Substitutions in a minibinder against a Paraburkholderia response regulator receiver protein

The target was a response regulator receiver protein from Paraburkholderia.

Target sequence: MNTVKHEVWGATRLAKENEEVRVLVVDDNASGRGAIAAYLTLEGMNARAVASCAEALTVSAGWKPDIAVLDIMMPVQDGFETAQALRARFDAGLLIVAFTATDSAFVKAHPDSFRLFDGYCQKGTSPLHLIRVLESLLATTARRQSPARGA

Starting binder sequence: MRRFRRRLSREEILELLKTVYKLLSGYDSKKFKVQAEILKYFYEAVKEDPGGVEEARRILKEFLSEFLFFFYLEELEEN

Predicted complex (target, then binder):
């Protein structure tokens, strides 16, 4: 059975007026959190990384992210609970991507996964795959907001 | 629709070189400590010559990609 390592699952609508994409990374491992935030920054995104759901809610009260990149396996509140909290907070377009060592089948088995997450990327593959998921979601959202035929 | 990814300035590349230096040098790995010293070299090169920005960007991307691959591969194998 082939297990997909990254894919887009859907899109939450976003209104975006500037070029700077804000990415909130939530991952309880300091080294992984720091490395992925640095990688996203290098690729020209405005990345902030926090260790927990509580920190994510605190930071996002004053800094509205366009995308949240969530590890699933975290203590206290996992990535599903974190995604639930972020969905409750943001009515207007927050894209949420599961970024985790667990395979897509595990994430998909959660009954709310397709409501909570717009995409998935497995850790342990090239970080370029995460960039591709994020760009695809942003491009899909932008096309849905633009005139359909480019008139 | 514009690029979703903006170009980093020279100053932003310098800051990122420092950040990634701390990340790699703080990890208990001979390979990453050597890479951290290479980043110090690039930091000084970019300070002296803005023409070094693109090479610094390339090396940052390479070293971060290797770190992430190694780190997550070890995490998967331990589980």
């Amino acid at each position: 059975m082939n297990t997909v390592k990254h894919e887009v699952w859907g899109a939450t609508r976003l209104a975006k007026e500037n070029e700077e994409v804000r990415v909130l990374v939530v991952d309880d491992n300091a080294s992984g959190r720091g490395a992925i935030a640095a990688y996203l920054t290098l690729e020209g995104m405005n990345a902030r990384a926090v260790a927990s759901c509580a920190e994510a809610l605190t930071v996002s009260a004053g800094w509205k992210p366009d995308i949240a990149v969530l590890d699933i396996m975290m203590p206290v509140q996992d990535g599903f609970e974190t995604a639930q909290a972020l969905r409750a907070r943001f009515d207007a377009g927050l894209l949420i991507v599961a970024f985790t060592a667990t395979d897509s089948a595990f994430v998909k088995a959660h009954p709310d996964s397709f409501r909570l997450f717009d995409g998935y990327c497995q850790k342990g593959t090239s970080p370029l795959h995460l960039i591709r998921v994020l760009e695809s979601l942003l491009a899909t959202t932008a096309r849905r907001q633009s005139p359909a035929r480019g008139a | 629709m514009r690029r979703f990814r903006r170009r980093l300035s020279r100053e932003e590349i310098l800051e990122l070189l420092k950040t990634v230096y701390k990340l790699l040098s703080g990890y208990d790995s001979k390979k990453f400590k050597v890479q951290a010293e290479i980043l110090k070299y690039f930091y000084e090169a970019v300070k002296e010559d803005p023409g070094g920005v693109e090479e610094a960007r390339r090396i940052l991307k390479e070293f971060l990609s290797e770190f992430l691959f190694f780190f997550y591969l070890e995490e998967l194998e331990e589980n």

All structures and effects described here were computed by comparing predicted complexes, and none was measured.

The first variant, Leu60Met, was predicted to bind better than the starting design. Both side chains, on the binder's third helix, packed against the target's Leu42. Methionine is longer and more flexible than leucine and may have settled more easily against that hydrophobic surface. Nearby, binder Arg57 gained a hydrogen bond to the backbone of Leu42 and a salt bridge with the target's Glu43, although a few packing contacts were lost elsewhere. This variant became the parent.

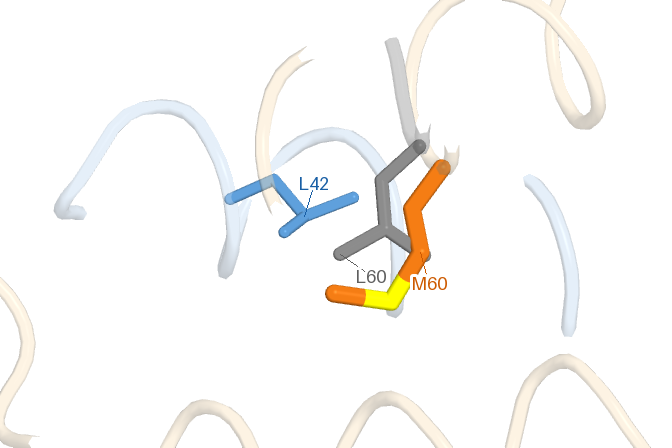
Leu60Met beside the target's Leu42, with the old side chain in gray, the new one in orange and target residues in blue. The close-ups each come from a single predicted structure, whose polar contacts are dashed; the text follows the consensus of the predictions, so the two can differ.

Leu64Tyr + Phe67Gln was predicted to bind far worse. In the parent, these third-helix residues lay against one target helix, Leu64 on Ala35, Ala38 and Tyr39, and Phe67 on Ser31 and Ala35. The variant could not be placed reliably on the target. Tyrosine may have been too bulky, or glutamine too polar to cover an alanine, but the two effects could not be separated.

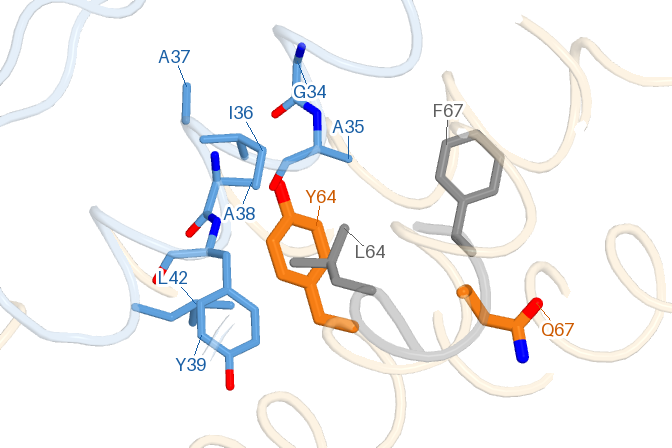
Leu64Tyr + Phe67Gln laid onto the parent's pose, near target residues including Ala35, Ala38 and Tyr39.

Phe4Asn + Arg6Met, in the binder's N-terminal loop, was predicted to be harmful. Phe4 had packed against the target's Val21, Met45, Glu135 and Leu138, whereas the small, polar asparagine only grazed Glu20. Arg6 had formed a salt bridge with the target's Glu20 and a backbone-to-backbone hydrogen bond with Gly44, while methionine held no stable contact. The binder's Arg57 also lost its salt bridge. The loop had apparently given up both a hydrophobic and a charged anchor.

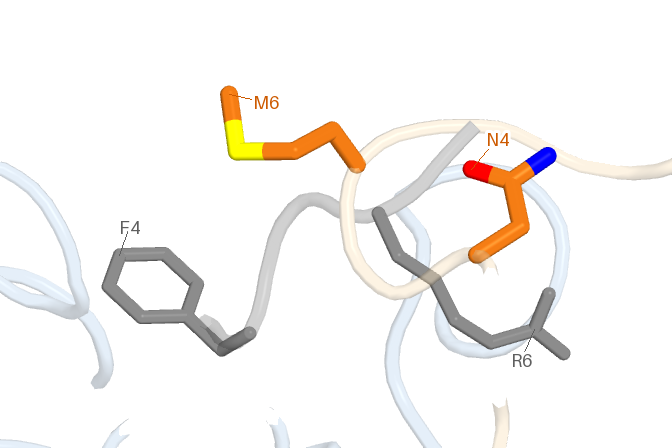
Phe4Asn + Arg6Met, with the parent laid onto the variant's pose and no target residue close enough to be drawn.

For Met60Ile + Leu64Trp, the prediction was much worse binding. Met60 had rested on the target's Leu42 and Leu64 on Ala35, Ala38 and Tyr39, but the variant had no dependable binding pose. Both replacements were hydrophobic, which suggested a problem of shape. Tryptophan needs much more room than leucine, and isoleucine branches close to the backbone, where methionine is slender.

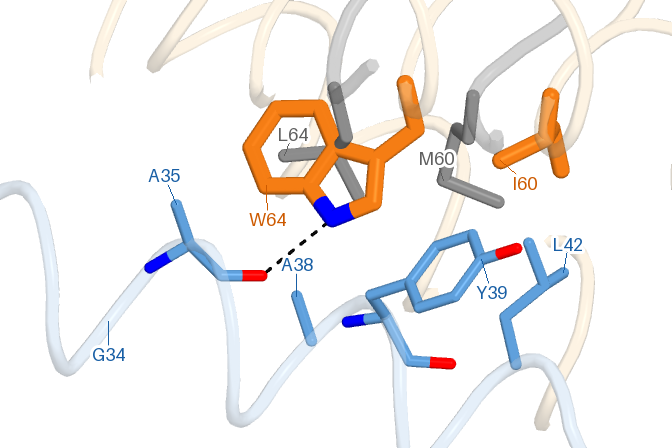
Met60Ile + Leu64Trp with the target's Gly34, Ala35, Ala38, Tyr39 and Leu42.

Arg6Lys + Leu68Phe was predicted to bind worse than the parent. Lysine kept the salt bridge with the target's Glu20, but the backbone hydrogen bond to Gly44 disappeared. On the third helix, Leu68 had fitted among the target's Ala35, Ile36 and Pro127. Phenylalanine kept the latter two and reached Phe99, but left Ala35. Even these conservative substitutions rearranged the contacts, and either could have caused the decline.

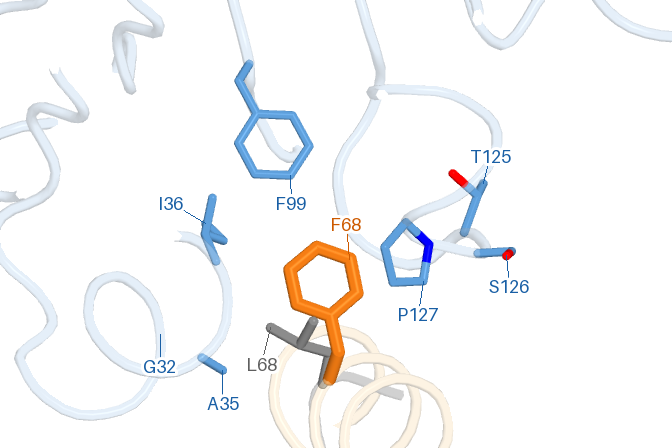
Leu68Phe among target residues including Ala35, Ile36, Phe99 and Pro127.

Arg3Lys was predicted to be harmless, though it brought no advantage and the parent was kept. Arg3, in the N-terminal loop, had only brushed the target's Glu19, and lysine made no lasting contact. Exchanging one positive side chain for another at the fringe of the interface probably left little to gain or lose.

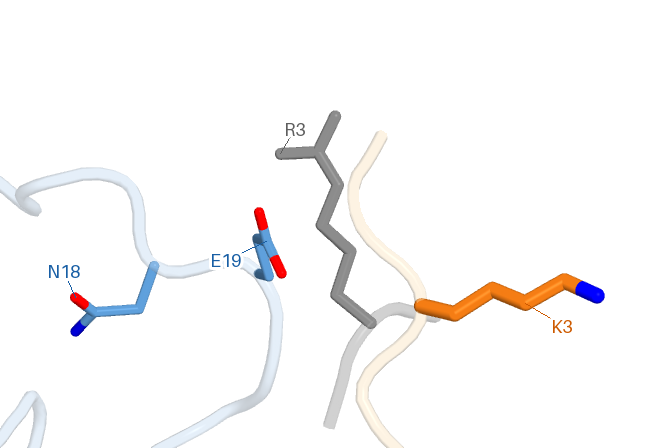
Arg3Lys near the target's Asn18 and Glu19.

Leu23Phe + Leu68Asn was predicted to be very harmful. Leu23, on the first helix, had packed against the target's Gly34, and Leu68 against Ala35, Ile36 and Pro127. No trustworthy pose emerged for the variant. Asparagine would have put a polar amide into a hydrophobic patch, and phenylalanine might have crowded the target's backbone at the glycine, but neither substitution was tested alone.

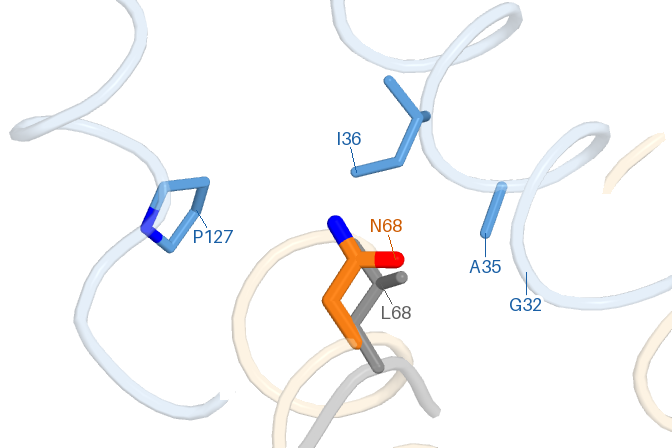
Leu68Asn with the target's Gly32, Ala35, Ile36 and Pro127.

Arg6Leu on its own was predicted to weaken binding. Leucine still touched the target's Glu20 and preserved the backbone hydrogen bond with Gly44, which does not require a particular side chain. However, it no longer packed on Gly44 and could not form a salt bridge with Glu20. The salt bridge from binder Arg57 to the target's Glu43 was lost as well. A long, positive side chain seemed to suit position 6 better than a hydrophobic one.

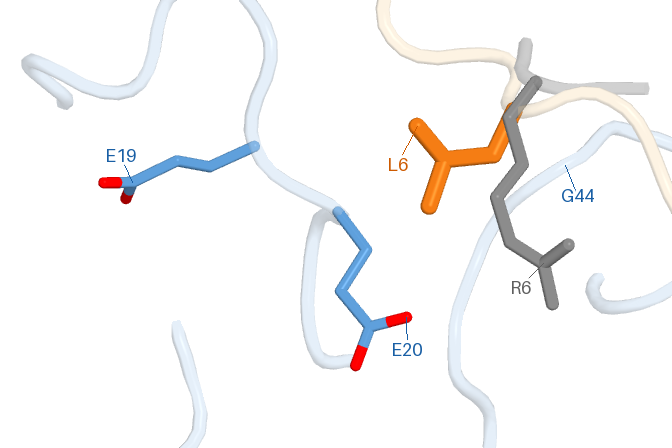
Arg6Leu beside the target's Glu19, Glu20 and Gly44.

Ser65Asn, on the third helix, was predicted to bind worse. Serine and asparagine both packed against the target's Pro127, so the contacts offered no clear explanation. One possibility was that the larger side chain fitted less comfortably where the helix approached the proline ring.

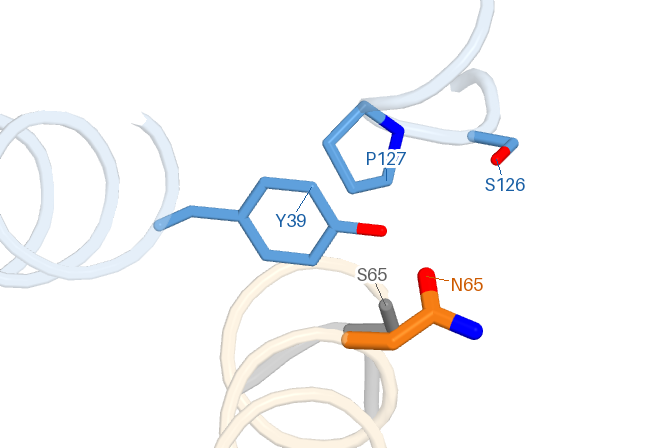
Ser65Asn near the target's Tyr39, Ser126 and Pro127.

With Tyr72Thr, predicted binding was about the same, and the substitution was not adopted. Tyr72, late in the third helix, had packed against the target's Phe99, Lys123 and Gly124. The shorter threonine lost Phe99 but kept the others and formed a hydrogen bond to the backbone of Gly124. Binder Phe71 meanwhile lost touch with the target's Gly32. The new polar interaction may have made up for the lost packing.

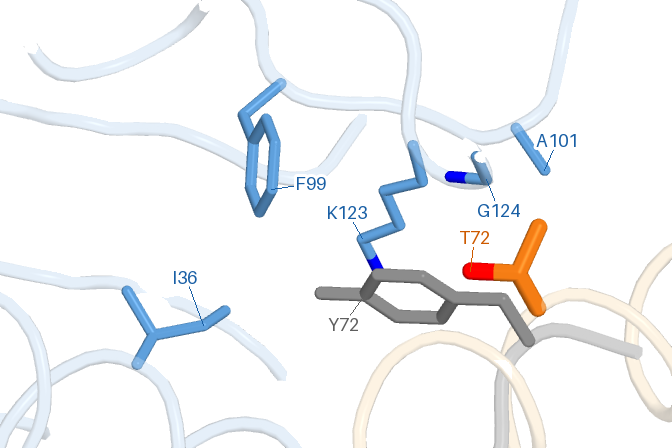
Tyr72Thr with the target's Ile36, Phe99, Ala101, Lys123 and Gly124.

Ile13Trp + Glu75Arg was predicted to be harmless but no better, so the parent stayed. On the first helix, tryptophan packed against the target's Leu42, which isoleucine had scarcely reached. Binder Leu8, however, shifted from Leu42 to the target's Thr41, so one hydrophobic contact may simply have replaced another. On the third helix, Glu75 had only skimmed the target's Lys123, and arginine found no steady partner.

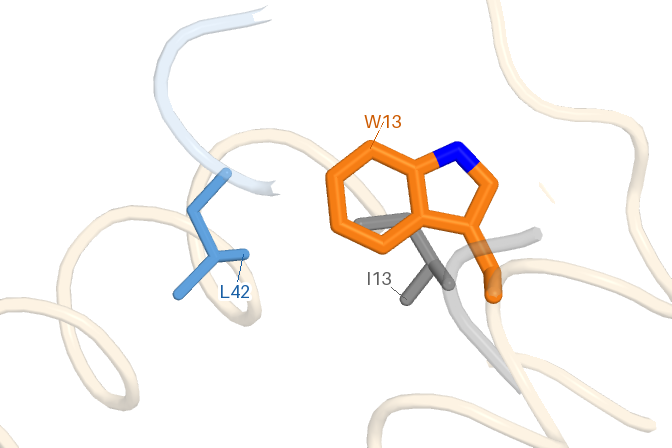
Ile13Trp beside the target's Leu42.

Ser65Ile was predicted to be harmful. Isoleucine kept the contact with the target's Pro127 and added one with Tyr39, while binder Glu75 gained a salt bridge with the target's Lys123. The added contacts did not account for the outcome. Since both a polar and a hydrophobic replacement had now fared worse than serine, position 65 probably favored a small side chain.

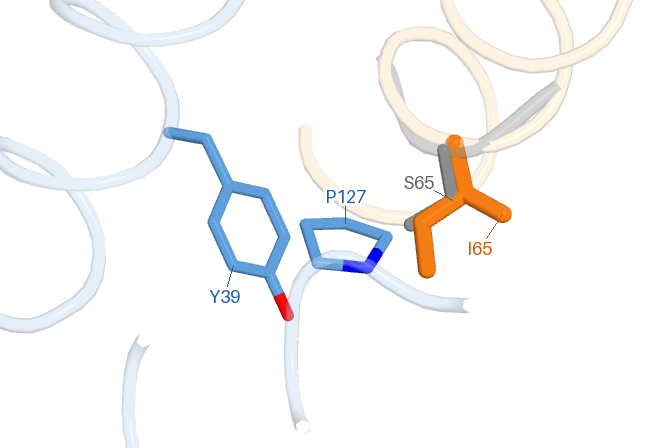
Ser65Ile with the target's Tyr39 and Pro127.

Leu8Ser, in the N-terminal loop, was predicted to bind worse. Leucine had packed on the target's Leu42, and serine exchanged this for a hydrogen bond to the backbone of Thr41. Binder Arg57 also lost its bonds to the target's Leu42 and Glu43. A hydrogen bond that must compete with water was probably poor compensation for uncovering a hydrophobic side chain.

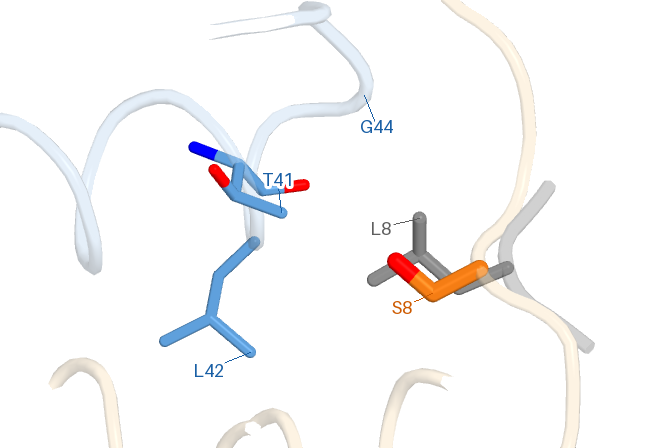
Leu8Ser near the target's Thr41, Leu42 and Gly44.

Leu64Ser + Phe71Leu was predicted to bind much worse. Serine lost the packing that Leu64 had made on the target's Ala35 and Ala38 and hardly reached Tyr39. Farther along the third helix, Phe71 had covered the target's Asn29 and Gly32, whereas leucine touched Ser31 instead. The binder's Arg57 again lost its salt bridge. Shrinking both side chains probably loosened the fit between the helices, although the share of each was unknown.

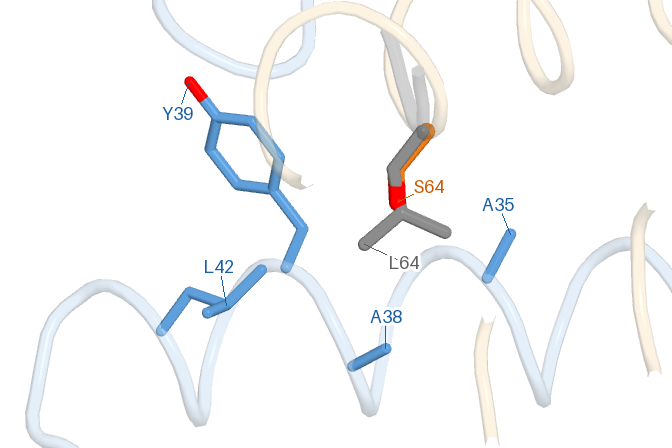
Leu64Ser with the target's Ala35, Ala38, Tyr39 and Leu42.

Arg57Lys + Phe69Val, both on the third helix, was predicted to be helpful. Lysine gave up arginine's hydrogen bond to the target's Leu42 and its salt bridge with Glu43, and packed against Leu42 instead, presumably through its hydrocarbon stem. Phe69 had only grazed the target's Gly124, and valine lay just as lightly along Gly124, Thr125 and Ser126. Elsewhere, binder Leu8 gained packing on the target's Thr41, and binder Leu23 on Ala35. Neither substitution could be credited alone, but the Arg57 salt bridge was evidently dispensable here. This variant became the parent, carrying Met60 with it.

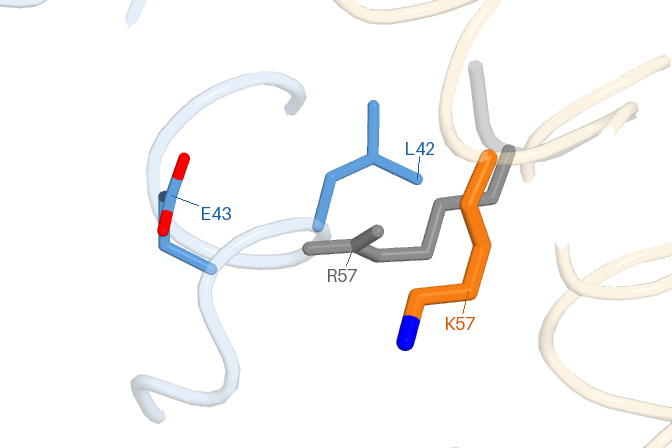
Arg57Lys beside the target's Leu42 and Glu43.

Leu64Val was predicted to bind worse than this new parent. Valine still packed against the target's Ala35 and Tyr39 but no longer reached Ala38. It is shorter than leucine and less favorable in a helix, and either property could have mattered. This single substitution supported what the earlier pairs had only suggested, that leucine was a good size for position 64.

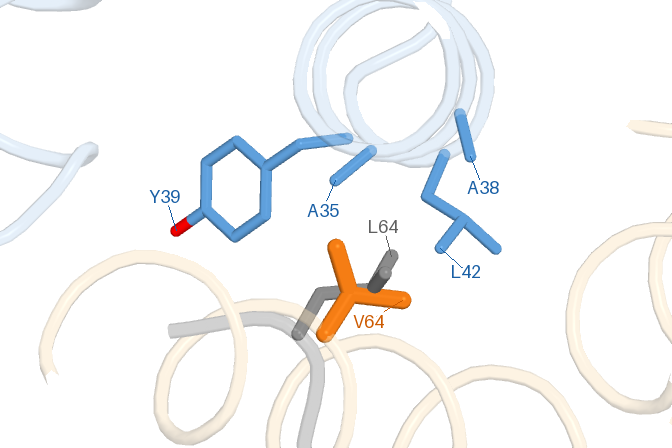
Leu64Val with the target's Ala35, Ala38, Tyr39 and Leu42.

Arg3Met + Met60Ser was predicted to be strongly harmful. Arg3 had lain loosely near the target's Glu17, Asn18 and Glu19, and methionine kept no stable contact. Ser60 still touched the target's Leu42, while binder Phe67 lost its contact with the target's Ser31. These modest changes did not explain so large an effect. Serine would bury less of Leu42 than methionine did, but removing a positive charge near the target's acidic loop could also have contributed.

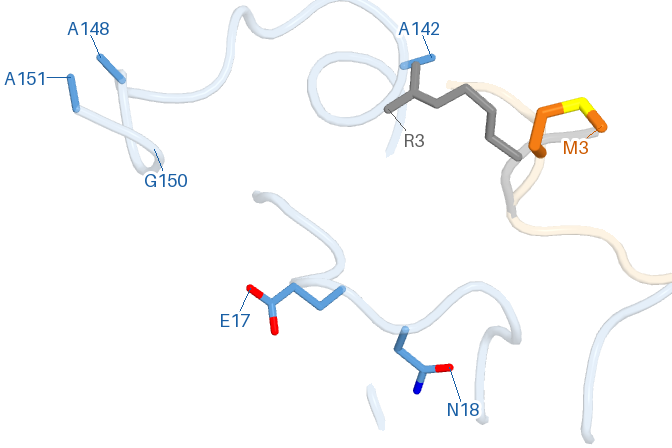
Arg3Met with nearby target residues, including Glu17, Asn18 and Ala142.

Met60Leu, which restored the starting residue, was predicted to bind worse. Leucine packed on the target's Leu42 as methionine had, and binder Phe67 lost its contact with the target's Ser31. The preference for methionine therefore held with Lys57 and Val69 present, suggesting that it arose from side-chain fit rather than from the bonds Arg57 had gained in the first variant.

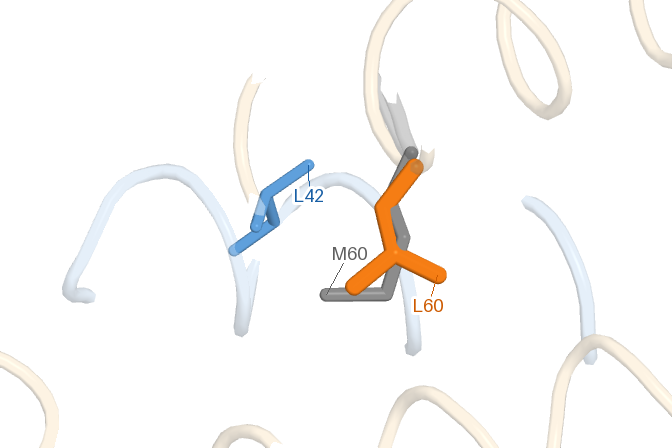
Met60Leu beside the target's Leu42.

The best design overall carried Arg57Lys + Leu60Met + Phe69Val. It was predicted to bind better than the starting design, and its interface was modelled with confidence.

Final binder sequence: MRRFRRRLSREEILELLKTVYKLLSGYDSKKFKVQAEILKYFYEAVKEDPGGVEEAKRIMKEFLSEFLVFFYLEELEEN

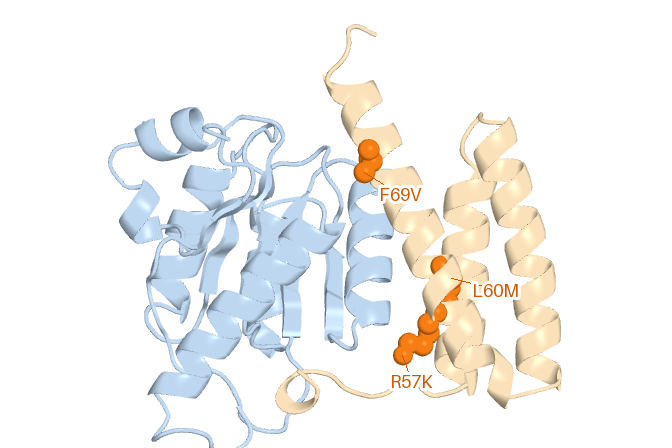
The final complex, with the target in pale blue, the binder in pale orange and the side chains that differ from the start as orange spheres.

Taken together, the predictions favored well-fitted hydrophobic side chains along the target helix running from Ser31 to Glu43. The target's Leu42 was surrounded by binder Leu8, Leu16, Lys57, Met60 and Lys61, with methionine preferred to leucine at position 60 and leucine to serine at position 8. Binder Leu64 covered the target's Ala35, Ala38 and Tyr39, and Leu68 fitted among Ala35, Ile36 and Pro127. Binder Leu23, Phe67 and Phe71 continued the packing along that helix, though they were only ever changed in pairs. Position 65 did best with a small serine against the target's Pro127.

Around this core, the modelled interface paired positive binder residues with the target's glutamates: Arg6 with Glu20, Arg5 with Glu43 and Glu135, and Lys61 with Glu43. Of these, only Arg6 was varied. Binder Phe4 added packing on the target's Val21 and Leu138, while position 72 accepted either tyrosine or a hydrogen-bonding threonine.

The predictions argued against enlarging position 65, shortening Leu64, making position 8 polar or replacing Arg6 with a hydrophobic residue. The steepest predicted losses came from pairs that included a bulky aromatic at position 64 or a polar residue at position 60, 64, 67 or 68, so these sites were best kept hydrophobic and close to their existing size.